The binder covers a largely helical surface of its target, a winged helix-turn-helix transcriptional regulator from a Paracoccaceae bacterium. On this surface, aromatic and aliphatic side chains lie beside an arginine-rich helix and several acidic residues.

Target sequence: MKDFLDPLTGGPLNQALTFRLGRLHAKVIALAARLLEQTAGITMQQWRIFYLIDACGPVTAAEIQRNMDVDKALISRTVRRLIDEGLLASTPSKTDGRAQVLDFTAQGRAVMEKARPIMRARQEHIRAAFSDTEREQLVELMLRFEQAVDTFEVPGDRPGAAITGDPT

Starting minibinder, 78 residues: SSFVERVRRRVRRLFSFRTESEERAFRRFRRAAEEIRGNGGLSDEEIIRRVRKALRRLFAVFGFVDDSDVDEFIRKSA

Predicted starting complex, target first:
């Protein structure tokens, strides 16, 4: 039982690592959501759409869906709310008259600009917790974790194949 | 410019597994980098500005939500 609690062993540490990743993600999202609500009264999903439009220029809902890898129904509801709140406007596309192009209204731009500084400060604060070397090491370990996830094969799934567990 | 090439190489190295939408975003970034590199009349400041714009588009697809990571990426590439 003592070895299951040892942070240097592989057993409970594998579950602890995925638990830690999930908890870390939740904490990062919760901070961003709180800051966005307090500064601009918007959700994290609305902010992601704002940032995409700011970075890419006017886009269709289909382009948002393709670029954000988010459920189509959720995108449709989020965009509809932003239009209803007067933060985005929809106009016909010049290249495809059936498509509606989404861009900021003046109010939407003002809302984005209220939250932009604190969202940047949040990320700079988190980055400052690490040296450049520590950030590089952390990124390398996270990439190795992704590769382990991506290369796992269900034992026995391929006909005649030997079972391997080498996550490189 | 060598700066644009350094940025392009770092982008390719750091994103090894890609969905189809991410691959489209990388192709868009590569075209933008080629256009910037092919314009010999640009100042260093204008090159950085255009590279930053192209990186913001790429990073937004990957779920980044502020400019500090793009600016740090540029700083490390300079």
């Amino acid at each position: 039982m003592k070895d299951f609690l040892d942070p240097l062993t592989g057993g409970p540490l594998n579950q602890a690592l995925t638990f830690r990743l999930g908890r870390l993600h939740a904490k990062v999202i919760a901070l961003a959501a709180r800051l966005l609500e307090q500064t601009a009264g918007i959700t994290m999903q609305q902010w992601r759409i704002f940032y995409l439009i700011d970075a890419c220029g006017p886009v269709t809902a289909a382009e948002i869906q393709r670029n954000m890898d988010v459920d189509k129904a959720l995108i449709s509801r989020t965009v509809r709310r932003l239009i209803d709140e007067g933060l985005l406007a929809s106009t016909p596309s010049k290249t495809d008259g059936r498509a509606q192009v989404l861009d900021f209204t003046a109010q939407g731009r003002a809302v984005m600009e209220k939250a932009r500084p604190i969202m940047r400060a949040r990320q700079e604060h988190i980055r400052a917790a690490f040296s450049d070397t520590e950030r590089e090491q952390l990124v390398e370990l996270m990439l190795r974790f992704e590769q382990a996830v991506d290369t796992f094969e269900v034992p026995g799934d391929r006909p005649g194949a030997a079972i391997t567990g080498d996550p490189t | 410019s060598s700066f644009v090439e350094r940025v392009r190489r770092r982008v390719r190295r750091l994103f090894s597994f890609r969905t189809e939408s991410e691959e489209r975003a990388f192709r868009r970034f590569r075209r933008a980098a080629e256009e910037i590199r092919g314009n010999g009349g640009l100042s260093d400041e204008e090159i950085i500005r255009r590279v930053r714009k192209a990186l913001r588009r790429l990073f937004a697809v990957f779920g980044f939500v502020d400019d500090s990571d793009v600016d740090e990426f540029i700083r490390k590439s300079a």

All structures and outcomes here are computed predictions, judged where the two proteins meet, and none is measured. Each design is made from, and compared with, the best one so far, called the parent sequence. Substitutions are always in the binder, and the partners named for binder residues are always the target's.

Problem: What does K53A+R57E+D67Y do? Lys53 grazes the target's Ala55, Arg57 rests on Cys56, and Asp67 hydrogen-bonds to Tyr51 and forms a salt bridge with Arg116.

Solution: Predicted affinity is much lower, and no reliable complex emerges. Replacing a small acid with a bulky ring at 67 may disrupt its polar contacts, though the other substitutions could share the blame.

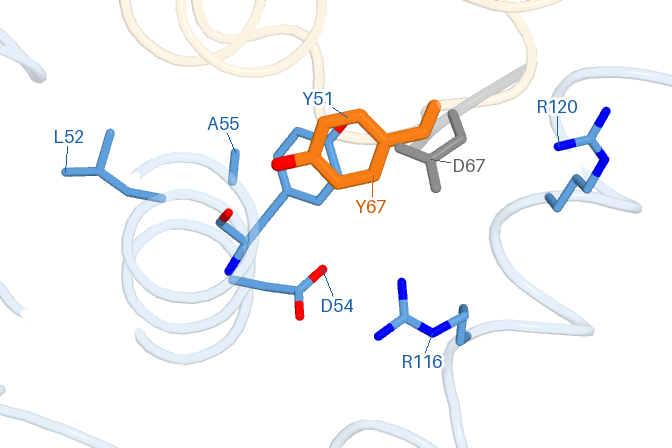
D67Y laid onto the parent's pose near target Tyr51 and Arg116, with the old side chain gray, the new one orange and target residues blue. Here and below, any dashes link polar atoms that lie close in one sampled model; a bond that most other predictions lack is treated as absent in the text.

Problem: Glu72, in the binder's helix 4, lies against the target's Arg127 and pairs with Arg135, but sits near the like-charged Asp132. How does E72L fare?

Solution: It is predicted to be beneficial and becomes the parent sequence. Leucine keeps the packing on Arg127, and binder Lys76 gains a salt bridge with Asp132. Relief of repulsion may outweigh the lost Arg135 pairing here.

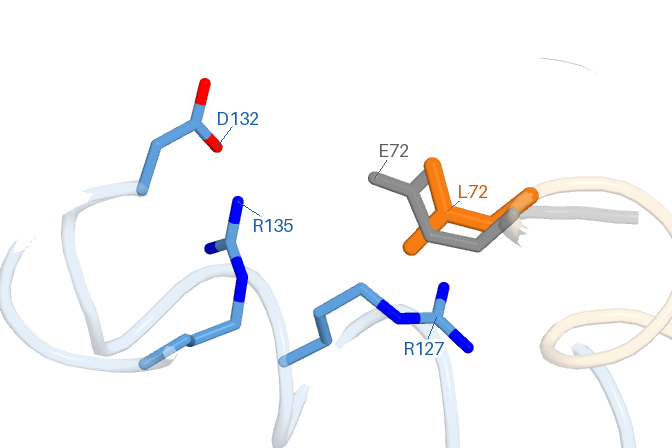
E72L with target Arg127, Asp132 and Arg135.

Problem: What follows from D69E+D71E? In helix 4, Asp69 hydrogen-bonds to the target's Gln123 and pairs with Arg127, while Asp71 pairs with Arg120.

Solution: The pair is predicted to be strongly deleterious, leaving the binding mode uncertain. Both charges survive, so the extra length probably misplaces at least one carboxylate.

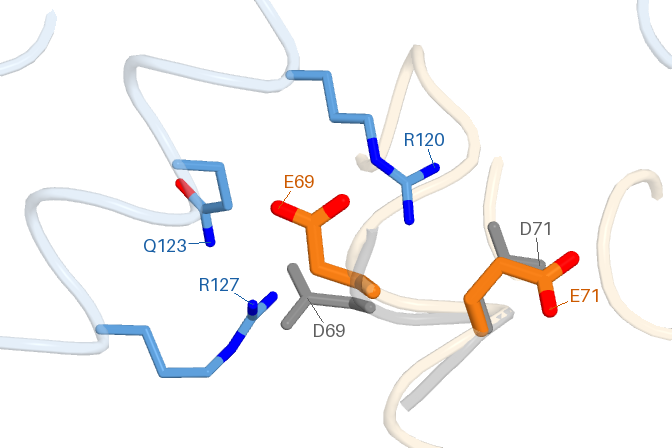
D69E+D71E laid onto the parent's pose, with target Arg120, Gln123 and Arg127.

Problem: Loop residue Asp66 forms a salt bridge with the target's Arg122, packs against Met119, Arg120 and Gln123, and hydrogen-bonds through its backbone to Tyr51. What does D66S do?

Solution: Predicted affinity is far lower, with no dependable placement of the binder. Serine cannot offset the charge of Arg122, which suggests that this loop needs an acid.

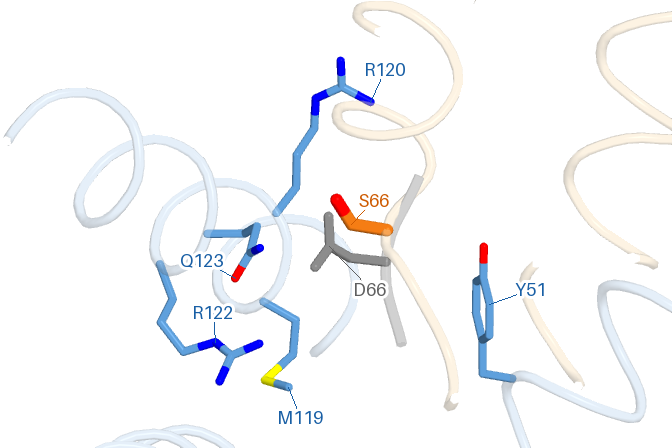
D66S laid onto the parent's pose, with target Tyr51, Arg120 and Arg122.

Problem: How does T19R+R56Y+D66Q compare? Thr19 brushes the target's Asp69, Arg56 in helix 3 pairs with Asp54 and rests on Ala55, and Asp66 pairs with Arg122.

Solution: The combination is predicted to be highly deleterious, and the complex is poorly defined. Neither tyrosine nor glutamine can form a salt bridge, a plausible cause, although their effects cannot be separated.

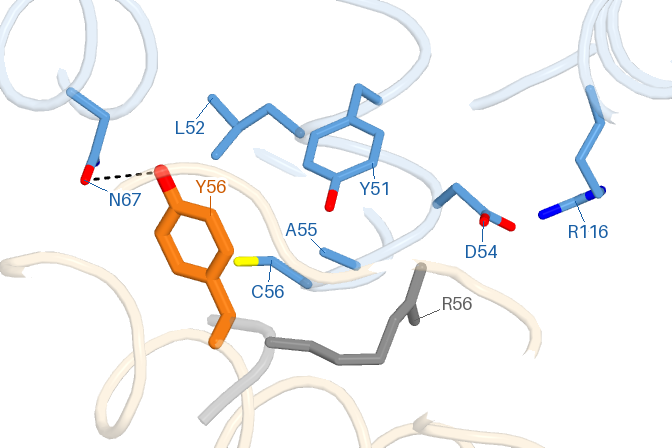
R56Y with target Asp54, Ala55 and Arg116.

Problem: What comes of R8A+V61L+L72E+A78R? Arg8 and Ala78 have no lasting target contact, Val61 in helix 3 touches the target's Asn67, and Leu72 lies against Arg127.

Solution: Predicted affinity is higher, and all four substitutions are carried forward. Leu61 reaches Cys56, Glu72 recovers the Arg135 salt bridge, and binder Arg75 pairs with Asp132, while Ala8 and Arg78 stay clear of the target. Leucine's longer reach may help at 61. Since E72L alone was favorable, the gain may come despite its reversal.

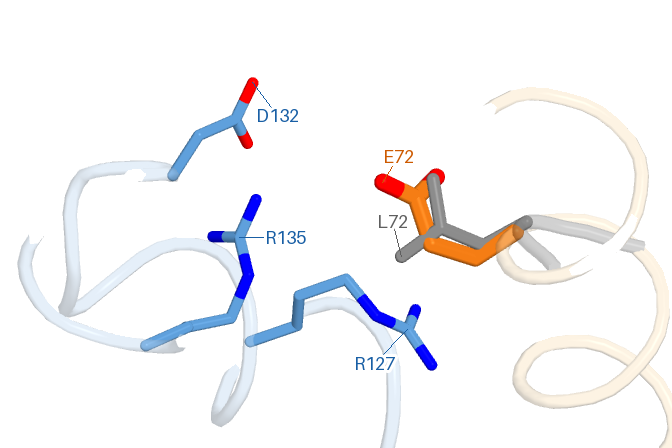
L72E with target Arg127, Asp132 and Arg135.

Problem: Glu23 makes no regular contact, Phe64 skims the target's Tyr51, and Val65 packs against Met44, Trp47 and Arg48, with a backbone hydrogen bond to Trp47. What does E23R+F64G+V65E do?

Solution: The set is predicted to be beneficial and gives the new parent sequence. Glu65 keeps the Met44 packing and the Trp47 bond and adds a salt bridge to Arg122. Gly64 still only skims Tyr51, and Arg23 has no partner. Elsewhere, binder Arg13 pairs with Glu140. Glutamate plausibly suits this mixed nonpolar and basic site, perhaps aided by glycine's flexibility.

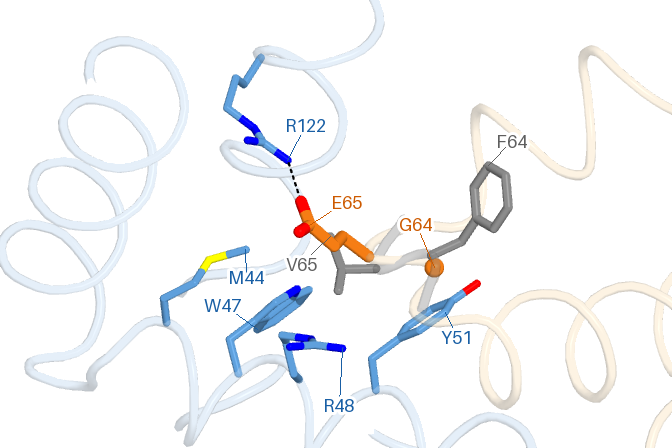
V65E and F64G with target Met44, Trp47, Tyr51 and Arg122.

Problem: What is the effect of R57Q+E65S? Arg57 packs on the target's Cys56 and hydrogen-bonds to its backbone, while Glu65 contacts Met44, Trp47 and Arg122.

Solution: Predicted affinity is much lower, and no credible arrangement is found. Serine lacks both the reach and the charge of glutamate, a likely cost, but the change at 57 may also count.

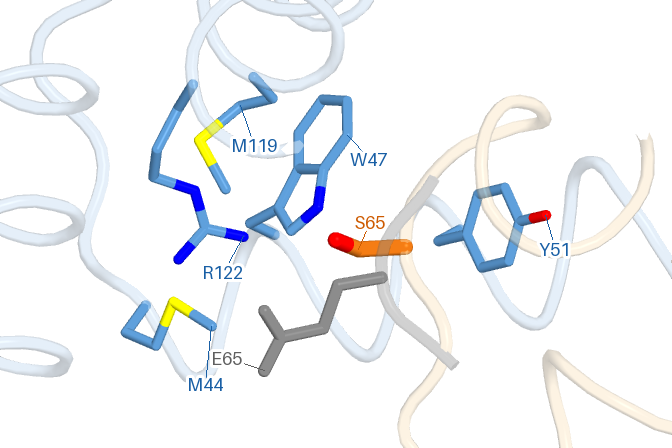
E65S laid onto the parent's pose, with target Met44, Trp47 and Arg122.

Problem: Asp66 now lies against the target's Arg120 and Gln123, with its backbone bonded to Tyr51. How does D66S fare in this parent sequence?

Solution: It is predicted to be about neutral and is not retained. Ser66 keeps the backbone bond and hydrogen-bonds to Gln123, while the Arg13 pairing with Glu140 lapses. Binder Glu65 has taken over Arg122, which probably explains why a substitution that was so costly before is now tolerated.

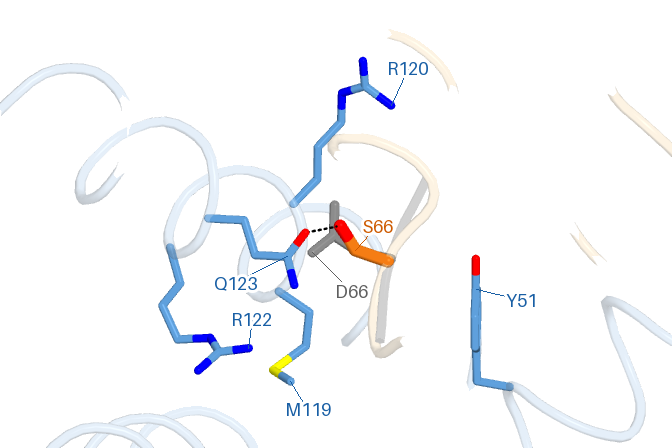
D66S with target Tyr51, Arg122 and Gln123.

Problem: What does E22T+R56M+L61K+E65Q do? Glu22 has no steady partner, Arg56 pairs with the target's Asp54, Leu61 nestles against Leu52, Cys56 and Asn67, and Glu65 pairs with Arg122.

Solution: Here predicted affinity is far lower. Met56 and Gln65 retain some packing but lose their salt bridges, Lys61 trades its packing for a backbone hydrogen bond to Asn67, and Thr22 merely grazes Thr168. Binder Asp67 also lets go of Tyr51. These losses probably add up.

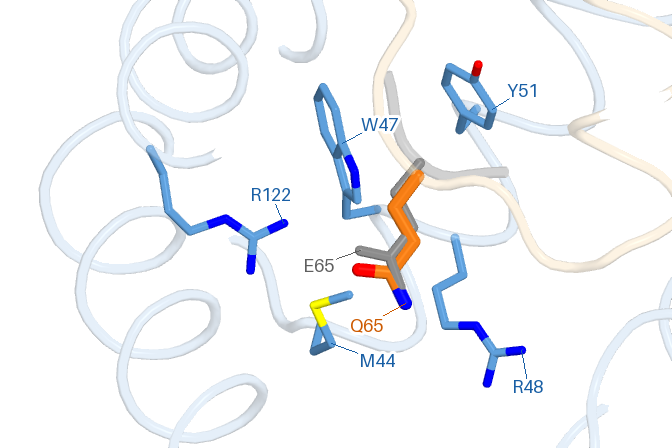
E65Q with target Met44, Trp47 and Arg122.

Problem: Glu22 stays clear of the target, whereas Asp69 engages Gln123 and Arg127. What follows from E22L+D69S?

Solution: The pair is predicted to be strongly deleterious, and the binder finds no settled position. Losing the salt bridge to Arg127 is the more evident explanation, though Leu22 is not tested alone.

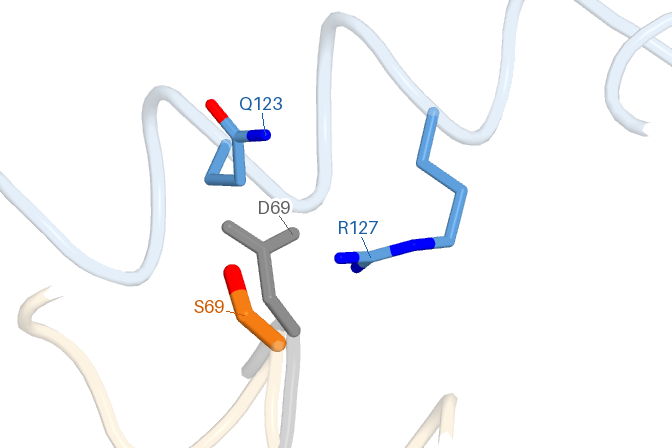
D69S laid onto the parent's pose, with target Gln123 and Arg127.

Problem: How does R18K+R57Y compare? Loop residue Arg18 packs on and pairs with the target's Asp150, and Arg57 packs on Cys56 and bonds to its backbone.

Solution: Predicted affinity is lower. Lys18 preserves the salt bridge without the packing, and Tyr57 preserves the packing without the hydrogen bond. Arginine's flat, hydrogen-bonding tip may do a fuller job at either site.

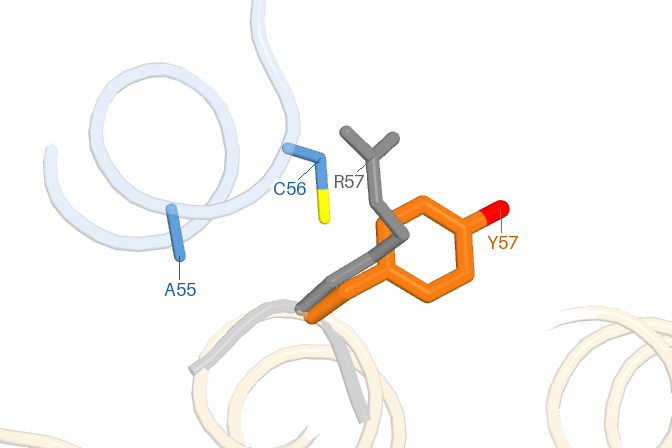
R57Y with target Ala55 and Cys56.

Problem: Arg13 in helix 1 pairs with the target's Glu140, Glu65 pairs with Arg122, and Ser68 sits against Arg120 and hydrogen-bonds to Arg127. What does R13K+E65W+S68E do?

Solution: Much lower affinity is predicted, without a trustworthy model of the complex. Tryptophan removes the charge facing Arg122, and glutamate may be too large at 68, even among arginines.

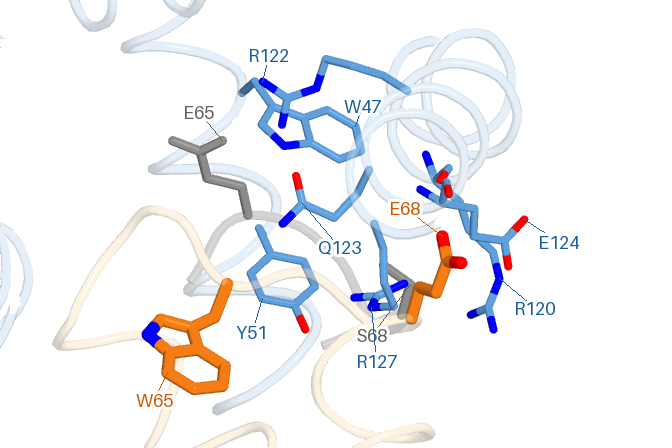
E65W+S68E laid onto the parent's pose, with target Trp47, Arg120, Arg122 and Arg127.

Problem: What comes of S21L+D67Y+S68Y? Ser21 in helix 2 hydrogen-bonds to the target's Asn67 and the backbone of Arg66, binder Asp67 bonds to Tyr51, and Ser68 bonds to Arg127.

Solution: This design is predicted to be highly deleterious, with its placement unresolved. Small hydrogen-bonding side chains give way to bulky ones, which likely crowd the interface. D67Y again accompanies a large loss, but again is not isolated.

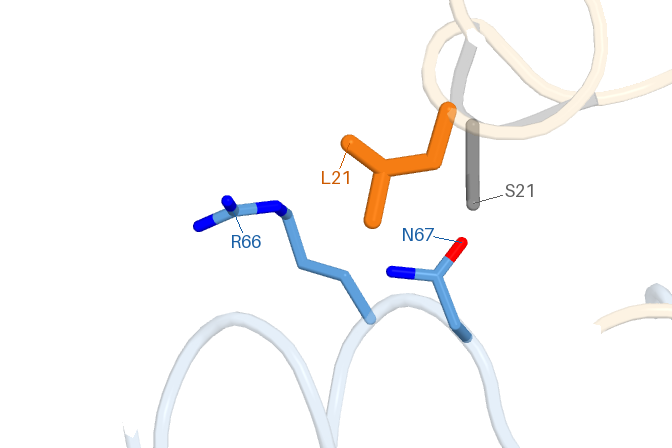
S21L laid onto the parent's pose, with target Arg66 and Asn67.

Problem: What is the effect of E22S+R56L+E65L+D69N? Glu22 has no regular partner, while Arg56, Glu65 and Asp69 pair with the target's Asp54, Arg122 and Arg127, respectively.

Solution: Predicted affinity is far lower, and no convincing complex forms. Every substitution removes a charge, so the lost salt bridges are the probable cause, even though asparagine keeps aspartate's shape.

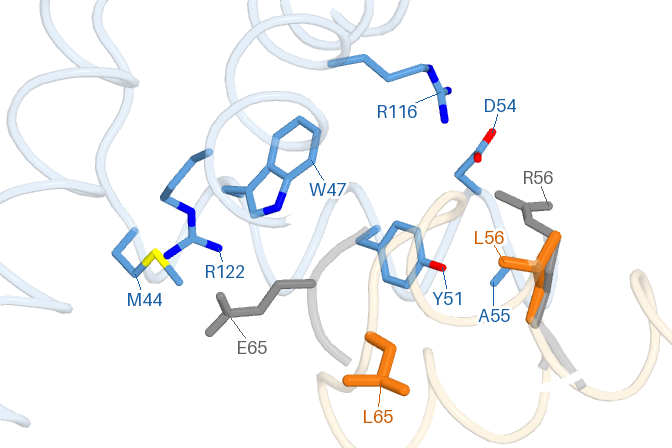
E65L and R56L laid onto the parent's pose, with target Asp54, Trp47 and Arg122.

Problem: Leu14 lightly touches the target's Glu140 and Leu143, Asp69 engages Gln123 and Arg127, and Arg75 pairs with Asp132 near the like-charged Arg135. How does L14Q+D69A+R75M fare?

Solution: It is predicted to be deleterious. Gln14 packs against Val139, but Ala69 and Met75 lose touch with the target, and binder Ser68 loses its bonds to Arg127. Binder Glu72 now pairs with Arg127, which may soften the loss of Asp69.

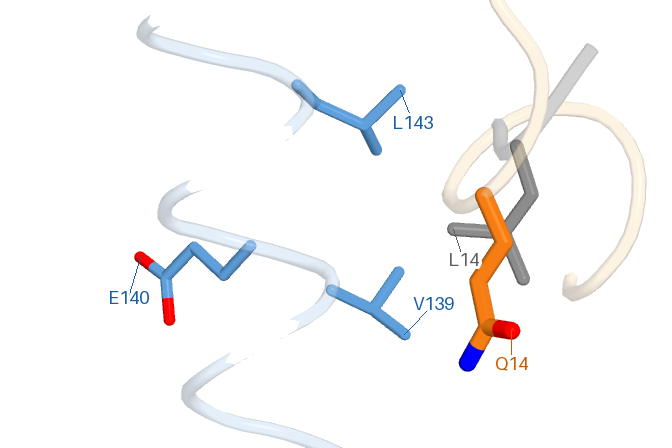
L14Q with target Val139, Glu140 and Leu143.

Problem: What does E65M+D66S+S68Q do? Glu65 pairs with the target's Arg122, Asp66 lies against Arg120 and Gln123, and Ser68 bonds to Arg127.

Solution: Predicted affinity is much lower, and the docking is uncertain. D66S alone is about neutral in this parent sequence, but now neither 65 nor 66 offers Arg122 an acid. The larger glutamine at 68 may add to the cost.

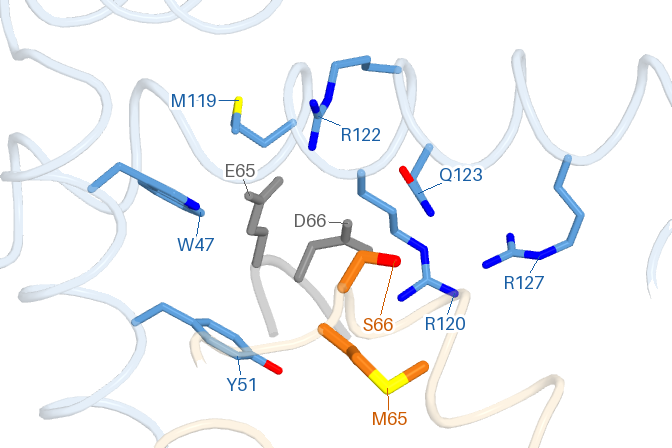
D66S and E65M laid onto the parent's pose, with target Trp47, Tyr51 and Arg122.

Problem: Neither Asn39, in a loop, nor Phe62, in helix 3, keeps contact with the target. What follows from N39D+F62M?

Solution: The pair is predicted to be beneficial and is kept. Neither new residue has a steady partner, and binder Arg13 loses its salt bridge with Glu140, so the contacts do not explain the gain.

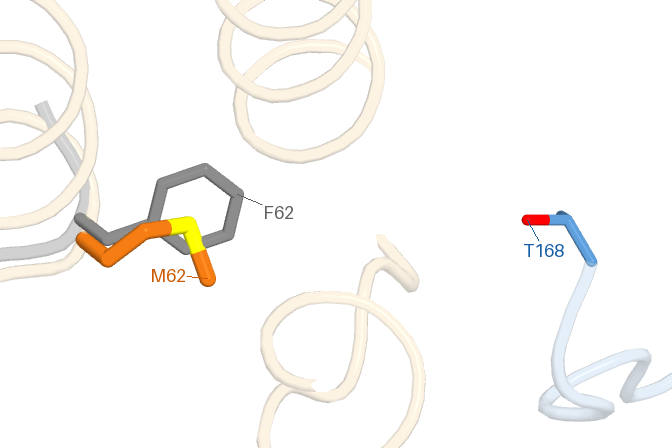
F62M with target Thr168.

That design is the best overall, with a confidently modelled interface and much higher predicted affinity than the starting binder. It carries R8A+E23R+N39D+V61L+F62M+F64G+V65E+A78R.

Final sequence: SSFVERVARRVRRLFSFRTESERRAFRRFRRAAEEIRGDGGLSDEEIIRRVRKALRRLFALMGGEDDSDVDEFIRKSR

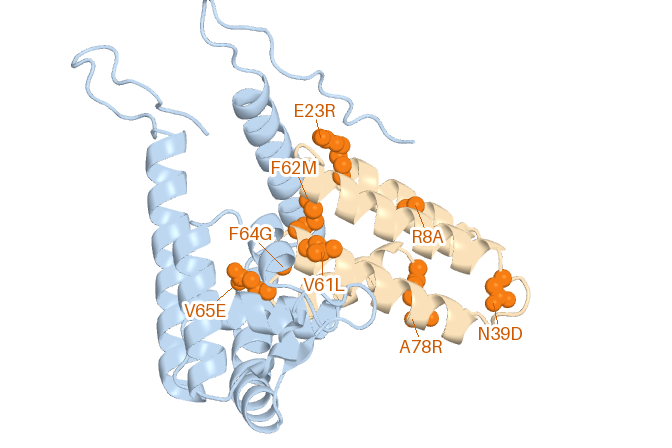
The whole final complex, target pale blue and binder pale orange, with side chains that differ from the start as orange spheres.

The predictions favor an acidic stretch from binder positions 65 to 71, laid along the target's arginine-rich helix. The target's Arg122 calls for an acid, supplied by Glu65 or, earlier, by Asp66. Binder Asp69 and Asp71 meet Arg127 and Arg120, while Asp67 and Ser68 provide compact hydrogen-bonding groups for Tyr51 and Arg127. Position 72 accepts leucine or glutamate.

Around this core, the favored designs place binder Ala60 and Leu61 on the patch formed by the target's Tyr51, Leu52 and Cys56, with Arg57 also on Cys56 and the small Ser21 at Asn67. Binder arginines at 18, 56 and 75 face Asp150, Asp54 and Asp132. The predictions disfavor leaving Arg122 without an acid, lengthening the aspartates at 69 and 71 together, removing the charge at 56 or 69, and adding bulk at 21, 67 or 68, although most of these lessons rest on substitutions made in combination.